# Side-chain chemistry in a minibinder for N-alpha-acetyltransferase 40

This site on Rhodotorula N-alpha-acetyltransferase 40 mixes many acidic side chains with exposed loop backbone, tyrosine rings and nonpolar groups. A binder has to cover that surface while compensating the polar groups for the water it displaces. All structures and outcomes here are computed predictions, untested by experiment.

Target sequence: MPKRAHLAVKLAKQATQDVLADRLRETCGTGKGKGKSVEVQLRDQAARLDIFTLKGLSASLRDWIWTLFEQNMRTLYEHSAEGYDPAEKRQELFHPDSRFLVLYSPTSADKPIGYCIFRFDTEETASDDDDELYDVAYCYEMQVDPAGQRQGAGRVLMEALERIAKAWKMDKTMLTVFKANRDAILFYERLGYTEDEVDPGNFGLDDAVDYWIMSKTVS

Starting binder, 90 residues: LKRRGKIELPQHERRKYVRQVVKYFAREFRKAKKSGTEEELYKEAKEFLEDMTDDERQLLLRMVEADPEFDPRFVEFVRREVGRLYRREQ

Predicted complex (target, then binder):
């Protein structure tokens, strides 16, 4: 239910990376891991998932995240209606409110293979009542190393996000996906994502934009 | 919702802002048809456009052009104002 007070978002934004990991460990994965680390199953192997705030993210991880983002997404952005502004995008991803899930290779424990960047935030409803909002975990980016794609890394990352969102009493997880990114759309649909109530298509505006807004209820 | 001056927003927030502005004007035009006060909305839209970036104006125009709820005269007004502001700011 949309609401007018957003204590859950406020509390979630105060959580440290260790507190986020503790909460996730209670509901997801094998229950193993310490501090910011959670042990998860990647297919039939144990893998490490680390949770970071921006302050906890090392320079080398930040560079790897950015390089993988550009490798996977640059061409989509360059062909998009709004174009590509790498400085703007870098500031958006490495924002103080951003939180980072980083999944590591089960066979090389110090090699990252994928990530999800998200924020706890409020989002609008489809109604005319501007004061009622949803509490959401908004996925800004989810990217998997091409060599690691089709190993289930994306599912593990998104399931971890959904478990975090539920544990912190968010209403849903949300994301935006380019219509041209057909593989990503199919991936999210298989995870149970559907068009969000605020997607422009629900207002007759589908032809005005080159993206969909998708979401999945987690409450 | 109405700003004082231009603010450079990242893509997600820019999309959210423009969507909110379109929703606002669609709602206000529905009301204004009942009360006969549409002229005030043209003035207000001009004020919004003055304080938008060109990226925001272009997205707004695409959304307004695609939305059948908006009167064609309003669509043409927005189109002309976006063009005028672009040329002025060259």
């Amino acid at each position: 239910m949309p609401k007018r007070a957003h204590l859950a978002v406020k509390l979630a934004k105060q959580a440290t990376q260790d507190v986020l990991a503790d909460r996730l460990r209670e509901t997801c994965g094998t229950g193993k891991g310490k501090g910011k680390s959670v042990e998860v199953q990647l297919r039939d192997q144990a893998a490490r998932l680390d949770i970071f705030t921006l302050k906890g993210l090392s320079a080398s991880l930040r560079d790897w995240i950015w390089t993988l983002f550009e490798q996977n997404m640059r061409t989509l952005y360059e062909h998009s209606a709004e174009g590509y502004d790498p400085a703007e995008k870098r500031q958006e991803l490495f924002h103080p409110d951003s939180r980072f899930l980083v999944l590591y290779s089960p066979t090389s424990a110090d090699k990252p293979i994928g990530y999800c960047i998200f924020r706890f935030d409020t989002e609008e409803t489809a109604s005319d009542d501007d004061d009622e909002l949803y509490d959401v975990a908004y996925c800004y980016e989810m990217q998997v190393d091409p060599a690691g794609q089709r190993q289930g890394a994306g599912r593990v990352l998104m399931e971890a996000l959904e478990r975090i969102a539920k544990a912190w009493k968010m209403d849903k997880t949300m994301l935006t996906v380019f219509k041209a990114n057909r593989d990503a759309i199919l991936f999210y649909e298989r995870l149970g994502y559907t068009e969000d109530e605020v997607d422009p298509g629900n207002f007759g505006l589908d032809d005005a934009v080159d993206y969909w807004i998708m979401s999945k209820t987690v409450s | 919702l109405k700003r004082r001056g231009k603010i450079e927003l990242p893509q997600h927030e820019r999309r959210k802002y423009v969507r909110q502005v379109v929703k606002y004007f669609a709602r206000e035009f529905r009301k204004a048809k009942k009360s006969g006060t549409e002229e005030e909305l043209y003035k207000e839209a001009k004020e919004f456009l003055e304080d938008m970036t060109d990226d925001e104006r272009q997205l707004l125009l695409r959304m307004v052009e695609a939305d059948p709820e908006f009167d064609p005269r309003f669509v043409e007004f927005v189109r002309r104002e976006v063009g005028r502001l672009y040329r002025r700011e060259q």

Each trial changed the current lead, initially this starting binder. Residues belong to the binder unless marked as the target's.

## Trial 1: K23R and A66V

In helix 1, K23 hydrogen-bonded to the backbone of target T125 and S127. In helix 3, A66 rested against target A208. With K23R and A66V, affinity was estimated to be higher than that of the starting binder, and this variant became the current lead.

R23 kept both bonds and added a backbone bond to target A126, a salt bridge to target E124 and packing against target A126 and F203. V66 spread across target L205, D207 and A208, while R27 and R30 each lost an interaction with target D128. Arginine's extra hydrogen-bond donors and valine's larger surface could both have helped.

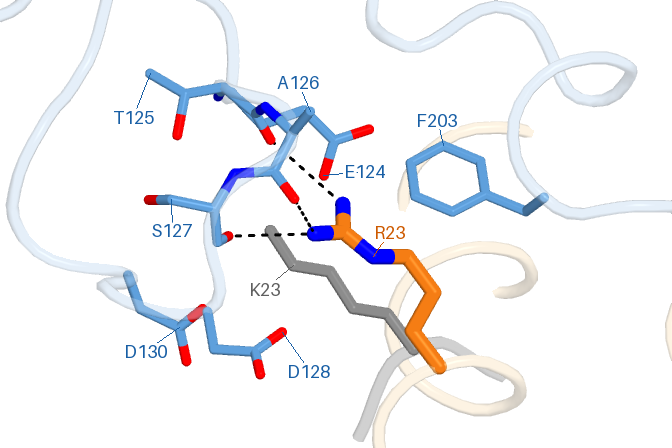
K23R is shown with the old side chain gray, the new one orange and target residues, including E124 to D128 and F203, blue. These views use one predicted model apiece and draw its polar contacts as dashes; the text goes by what most predictions agree on, which may be fewer bonds.

## Trial 2: R19K, V22M and R23W

R19 and R23 formed salt bridges with target E124, R23 also held the adjoining loop, and V22 grazed target L205. Given R19K, V22M and R23W, the variant was expected to fall far short of the current lead in binding.

It could not be placed reliably on the target. Removing both arginines may have dismantled their polar network.

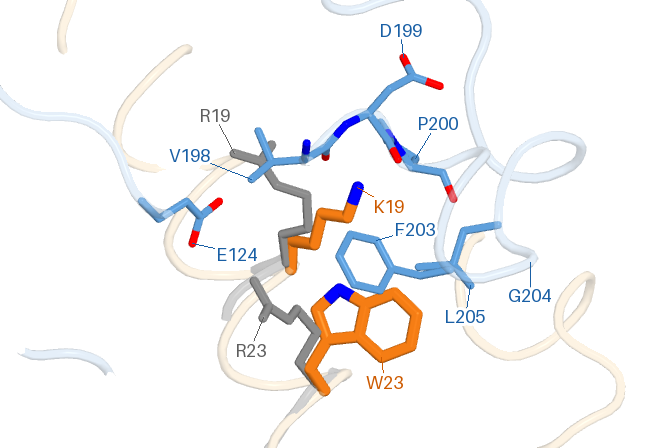
R23W and R19K are overlaid on the earlier pose near target E124, P200 and F203.

## Trial 3: Q11E and H12N

Q11 and H12 made backbone hydrogen bonds to target E92. H12 also bonded to target E123 and lay against target Y138 and Y140. The predicted outcome of Q11E and H12N was a large loss of binding.

No trustworthy pose emerged. Glutamate may have been repelled by nearby acids, and asparagine offers the tyrosines less surface than histidine does.

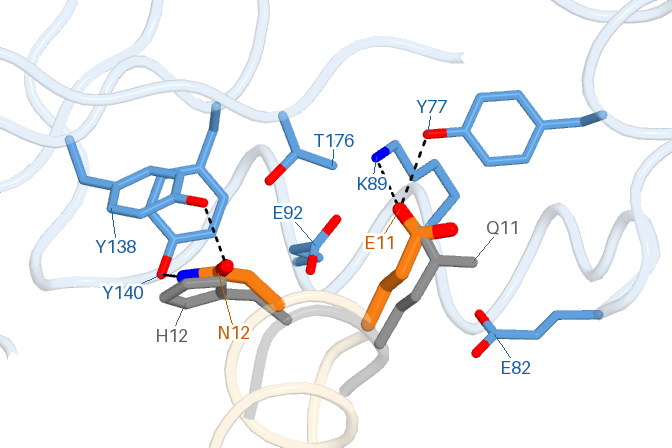
H12N and Q11E appear beside target E92, Y138 and Y140.

## Trial 4: R14V and Q20M

R14 formed salt bridges with target E82 and E88, and Q20 hydrogen-bonded to target E124. With R14V and Q20M, estimated affinity was far lower than that of the current lead.

V14 made no stable contact, and M20 merely leaned on target E124. K16 and R27 also lost salt bridges, although R19 gained one. Nonpolar side chains were probably poor substitutes opposite these carboxylates.

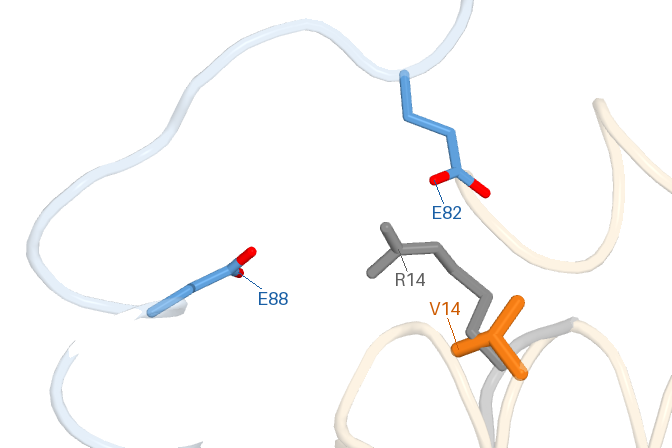
R14V is shown with target E82 and E88.

## Trial 5: R19L, R27E and V66A

R19 paired with target E124, R27 paired with target D128, and V66 covered target L205, D207 and A208. Given R19L, R27E and V66A, binding was expected to fall well below that of the current lead.

L19 found target P200 and F203, but E27 had no lasting partner, A66 reached only target A208, and R23 lost its salt bridge. The new packing probably could not repay the lost charge pairs.

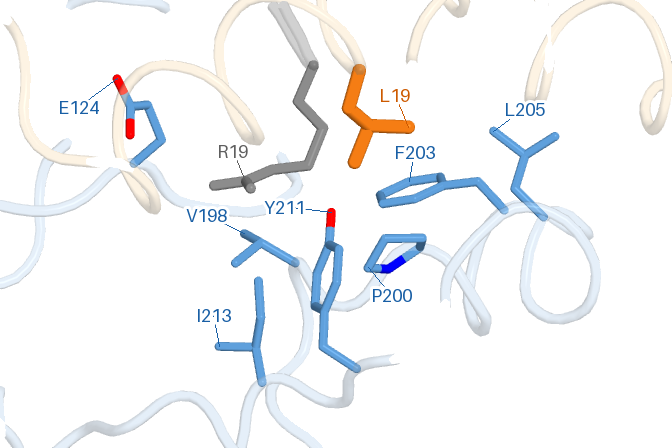
R19L is drawn among target E124, V198, P200 and F203.

## Trial 6: Q11T and R62V

Q11 made its backbone bond to target E92, while R62 in helix 3 only brushed target A81, E82 and A208. The computed outcome of Q11T and R62V was a large loss of binding.

The pose was too uncertain for contacts to explain this. Both replacements branch at the beta carbon, which may have destabilized their helices.

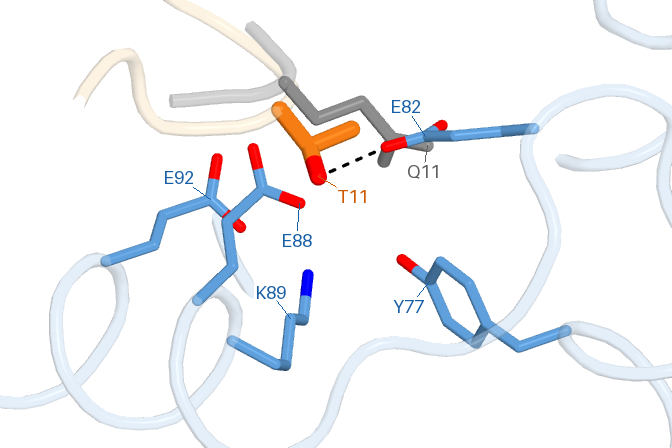
Q11T appears with target E82, K89 and E92.

## Trial 7: K16N, L59K and R62Y

K16 in helix 1 formed a salt bridge with target E123. In helix 3, L59 skimmed target E82 and R62 sat at the interface's edge. The affinity of the K16N, L59K and R62Y variant was estimated to be far below the current lead's.

Its placement was unresolved. Short, neutral asparagine cannot reproduce lysine's salt bridge, though either helix 3 change might also have hurt.

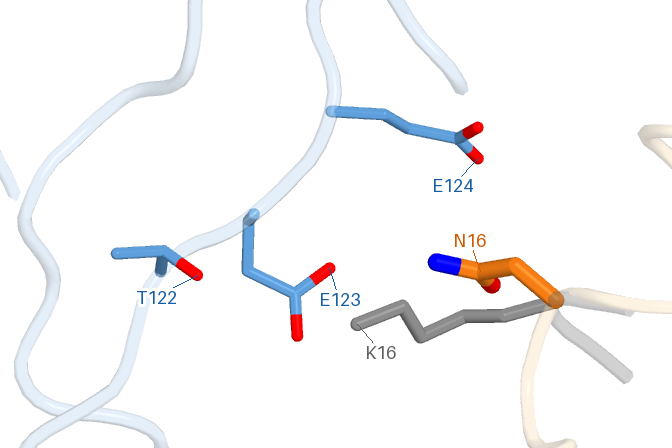
K16N is overlaid on the earlier pose beside target T122, E123 and E124.

## Trial 8: R19S, Q20L and R62K

R19 and Q20 both engaged target E124, and R62 made only glancing contacts. Given R19S, Q20L and R62K, the variant was expected to bind much more weakly than the current lead.

No dependable complex was obtained. Serine's short reach and leucine's lack of side-chain donors plausibly deprived target E124 of partners.

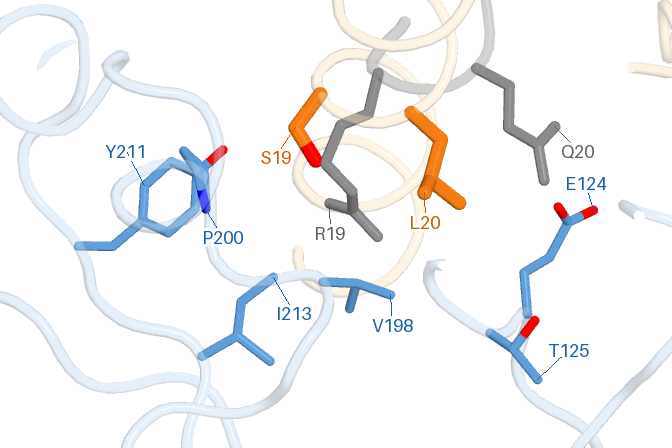
R19S and Q20L are shown near target E124, T125 and V198.

## Trial 9: K16Q and R62Y

K16 lay along target E123 and paired with its charge, while R62 remained peripheral. K16Q and R62Y brought a large predicted loss of binding.

The binding geometry was again uncertain. Neutralizing K16 is a reasonable explanation, but R62Y accompanied it both here and in trial 7, so their effects could not be separated.

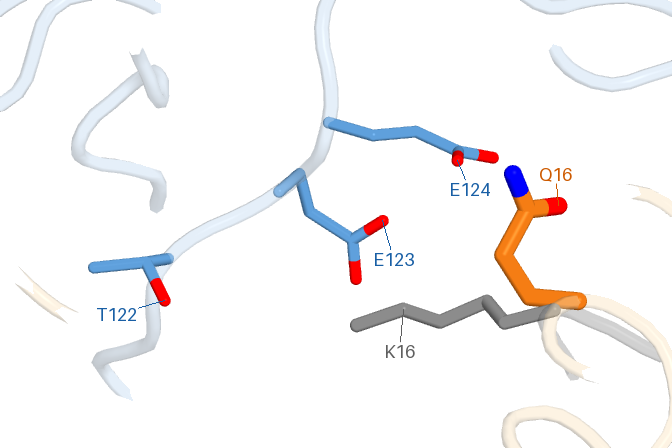
K16Q is superimposed on the earlier pose with target T122, E123 and E124.

## Trial 10: L9Y and R14H

L9, in the loop before helix 1, lightly touched target E88, and R14 bridged target E82 and E88. With L9Y and R14H, affinity was estimated to be much lower than the current lead's.

Y9 settled against target E88 and H14 hydrogen-bonded to it, while H12 and R62 gained contacts. Histidine is short and mostly neutral, so losing both salt bridges may have outweighed these additions.

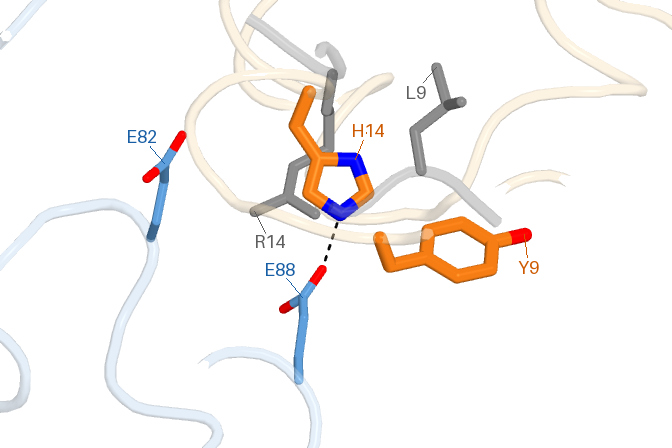
R14H and L9Y appear beside target E82 and E88.

## Trial 11: V22Y and R27K

V22 scarcely reached target L205, and R27 formed a salt bridge with target D128. Given V22Y and R27K, the variant was expected to roughly equal the current lead in binding, and neither change was kept.

Y22 rested on target L205, and K27 touched target D128 without the bridge. M63 and D67 lost some packing, so gains and losses may have cancelled.

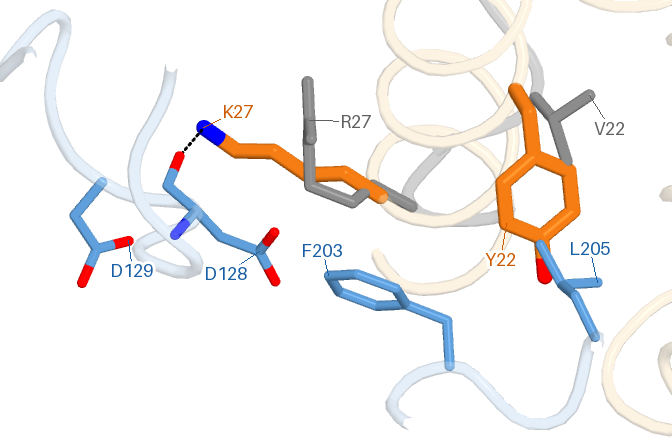
R27K and V22Y are drawn with target D128, F203 and L205.

## Trial 12: R15G and V66A

R15 paired with target E82 and lay against target Y211, while V66 contacted target L205, D207 and A208. The modelled outcome of R15G and V66A was a large loss of binding.

The variant had no reliable position on the target. Both changes removed contact surface, and flexible glycine may also have loosened helix 1.

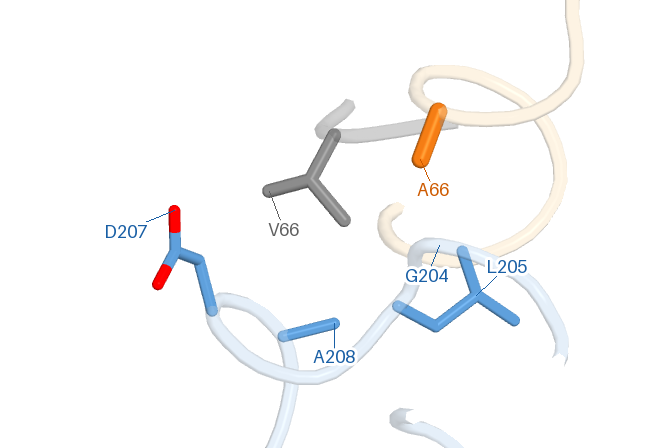
V66A is shown with target G204, L205, D207 and A208.

## Trial 13: D55K and G83E

D55 in helix 3 sat near the like charge of target E88, and G83 in helix 4 had no persistent target contact. With D55K and G83E, estimated affinity was higher than that of the current lead, and both changes were carried forward.

K55 formed salt bridges with target D85 and E88, while E83 remained unengaged. Turning repulsion into attraction is the likely reason, although replacing a helical glycine may also have steadied the fold.

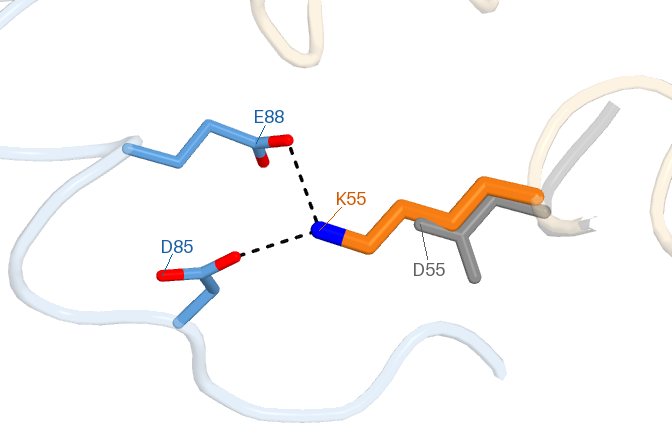
D55K appears beside target D85 and E88.

## Trial 14: R15Y and R23F

R15 engaged target E82 and Y211, and R23 held target E124, the adjoining loop and F203. Given R15Y and R23F, binding was expected to be about equal to that of the current lead, which was retained.

The pose shifted. Y15 bonded to the backbone of target V198 and met target P200, L205 and I213, while F23 lay across target A126 to D128 and F203. Aromatic packing apparently offset lost polar contacts, including the backbone bonds to target E92.

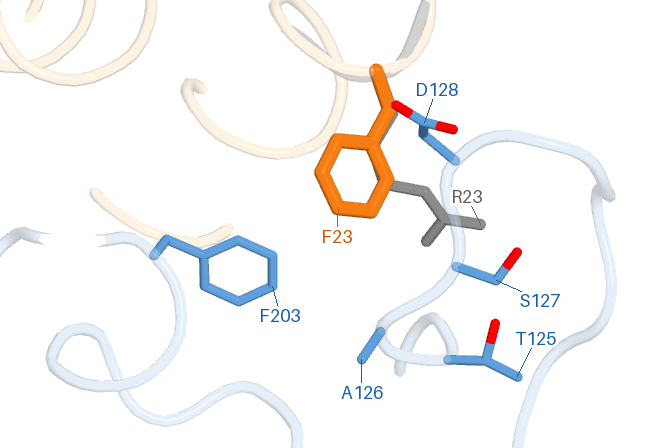
R23F is shown near target T125 to D128 and F203, with the old binder laid onto the new pose.

## Trial 15: H12L and D67I

H12 contacted target E92, E123, Y138 and Y140, and D67, just beyond helix 3, touched target L205. H12L and D67I produced no real change in predicted binding and were not kept.

L12 preserved the backbone bond and tyrosine contacts but lost the bond to target E123, and I67 still met target L205. This suggests that packing mattered more at position 12 than the side-chain hydrogen bond.

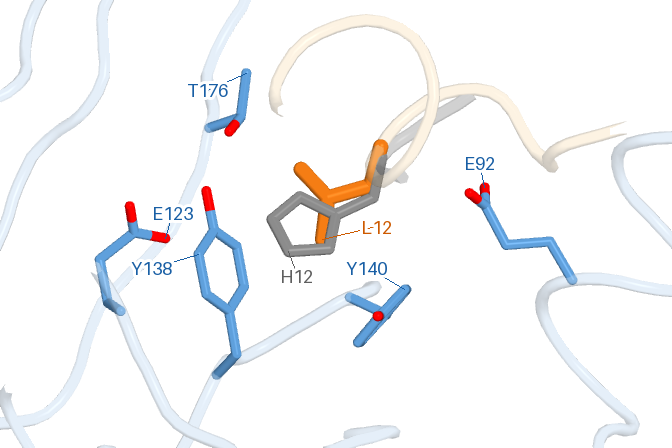
H12L is drawn with target E92, E123, Y138 and Y140.

## Trial 16: P10L, R15P and Q20R

P10 rested against target E92, R15 engaged target E82 and Y211, and Q20 now only grazed target E124. With P10L, R15P and Q20R, affinity was estimated to be far lower than the current lead's.

No convincing pose was found. Proline lacks the backbone hydrogen that helices use for bonding, so it may have distorted helix 1 at position 15.

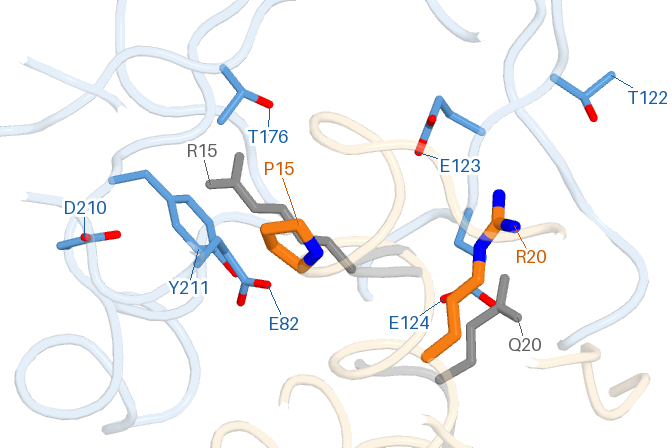
R15P and Q20R appear near target E82, E124 and Y211.

## Trial 17: E13V and R15N

E13 had no consistent target partner, whereas R15 reached target E82 and Y211. Given E13V and R15N, the variant was expected to trail the current lead in binding by a wide margin.

V13 brushed target Y140, and N15 hydrogen-bonded to target Y211 without bridging to E82. H12 lost its bond to target E92, and K55 its bridge to target D85. Unlike tyrosine, asparagine probably offered too little surface to compensate for arginine.

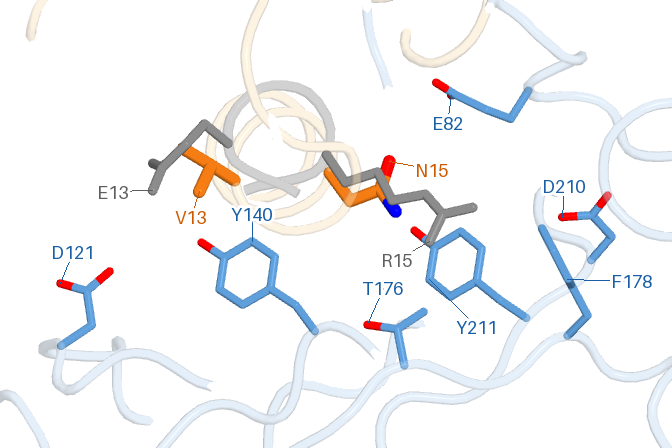
R15N and E13V are shown with target E82, Y140 and Y211.

## Trial 18: P10L, M63F and D67L

P10 touched target E92, M63 in helix 3 lay against target L205 and A208, and D67 met target L205. The predicted outcome of P10L, M63F and D67L was a gain in binding, and all three were kept.

L10 extended to target E88 and Q91, F63 to target V209 and L67 to target G204. Q11 gained a hydrogen bond to target K89, though R14 lost its bridge to target E82, and R23 and V66 lost some packing. Broader nonpolar contact probably helped, but no single change could be credited.

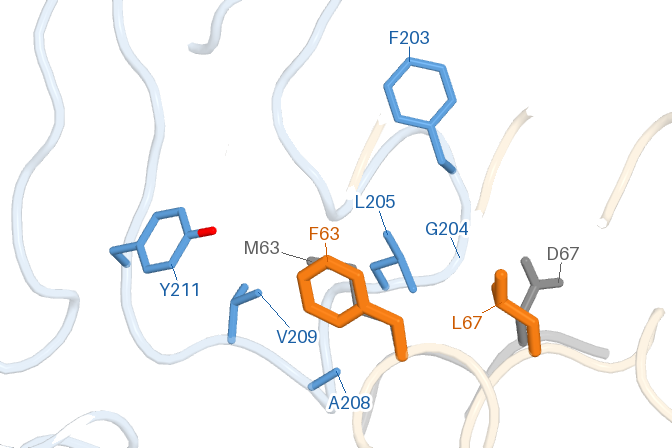
M63F and D67L are drawn against target G204, L205, A208 and V209.

## The final design and what the predictions favor

The trial 18 variant was the best overall, with predicted binding far better than the starting binder's. It carried P10L, K23R, D55K, M63F, A66V, D67L and G83E.

Final sequence: LKRRGKIELLQHERRKYVRQVVRYFAREFRKAKKSGTEEELYKEAKEFLEDMTDKERQLLLRFVEVLPEFDPRFVEFVRREVERLYRREQ

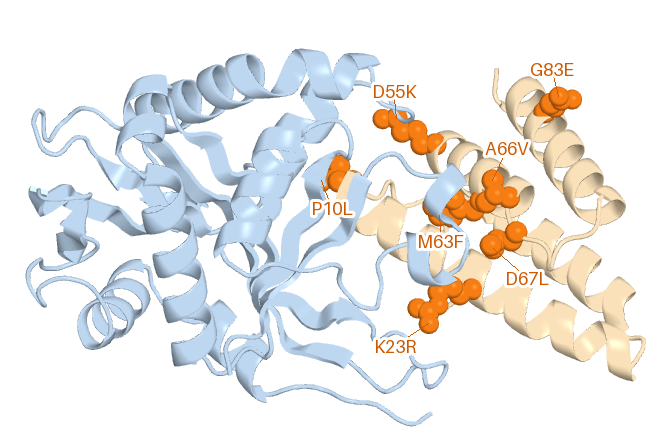
The final complex shows the target in pale blue, the binder in pale orange and side chains that differ from the start as orange spheres.

The predictions favored long, positive side chains opposite the target's acids. Along helix 1, R14 paired with target E88, R15 with target E82, K16 with target E123, R19 and R23 with target E124, and R27 with target D128 and D130. R23 also bonded to the target's loop backbone, and K55 served target D85 and E88.

They also favored nonpolar bulk at positions 63, 66 and 67, around target L205 and A208, together with leucine at 10. Position 12 accepted histidine or leucine against the target's tyrosines, and aromatics introduced together at 15 and 23 roughly matched the arginines in a shifted pose.

Since the changes came in groups, the warnings are inferences. The predictions argued against placing acids opposite acids, removing salt bridges without ample replacement packing, and putting glycine or proline within helix 1.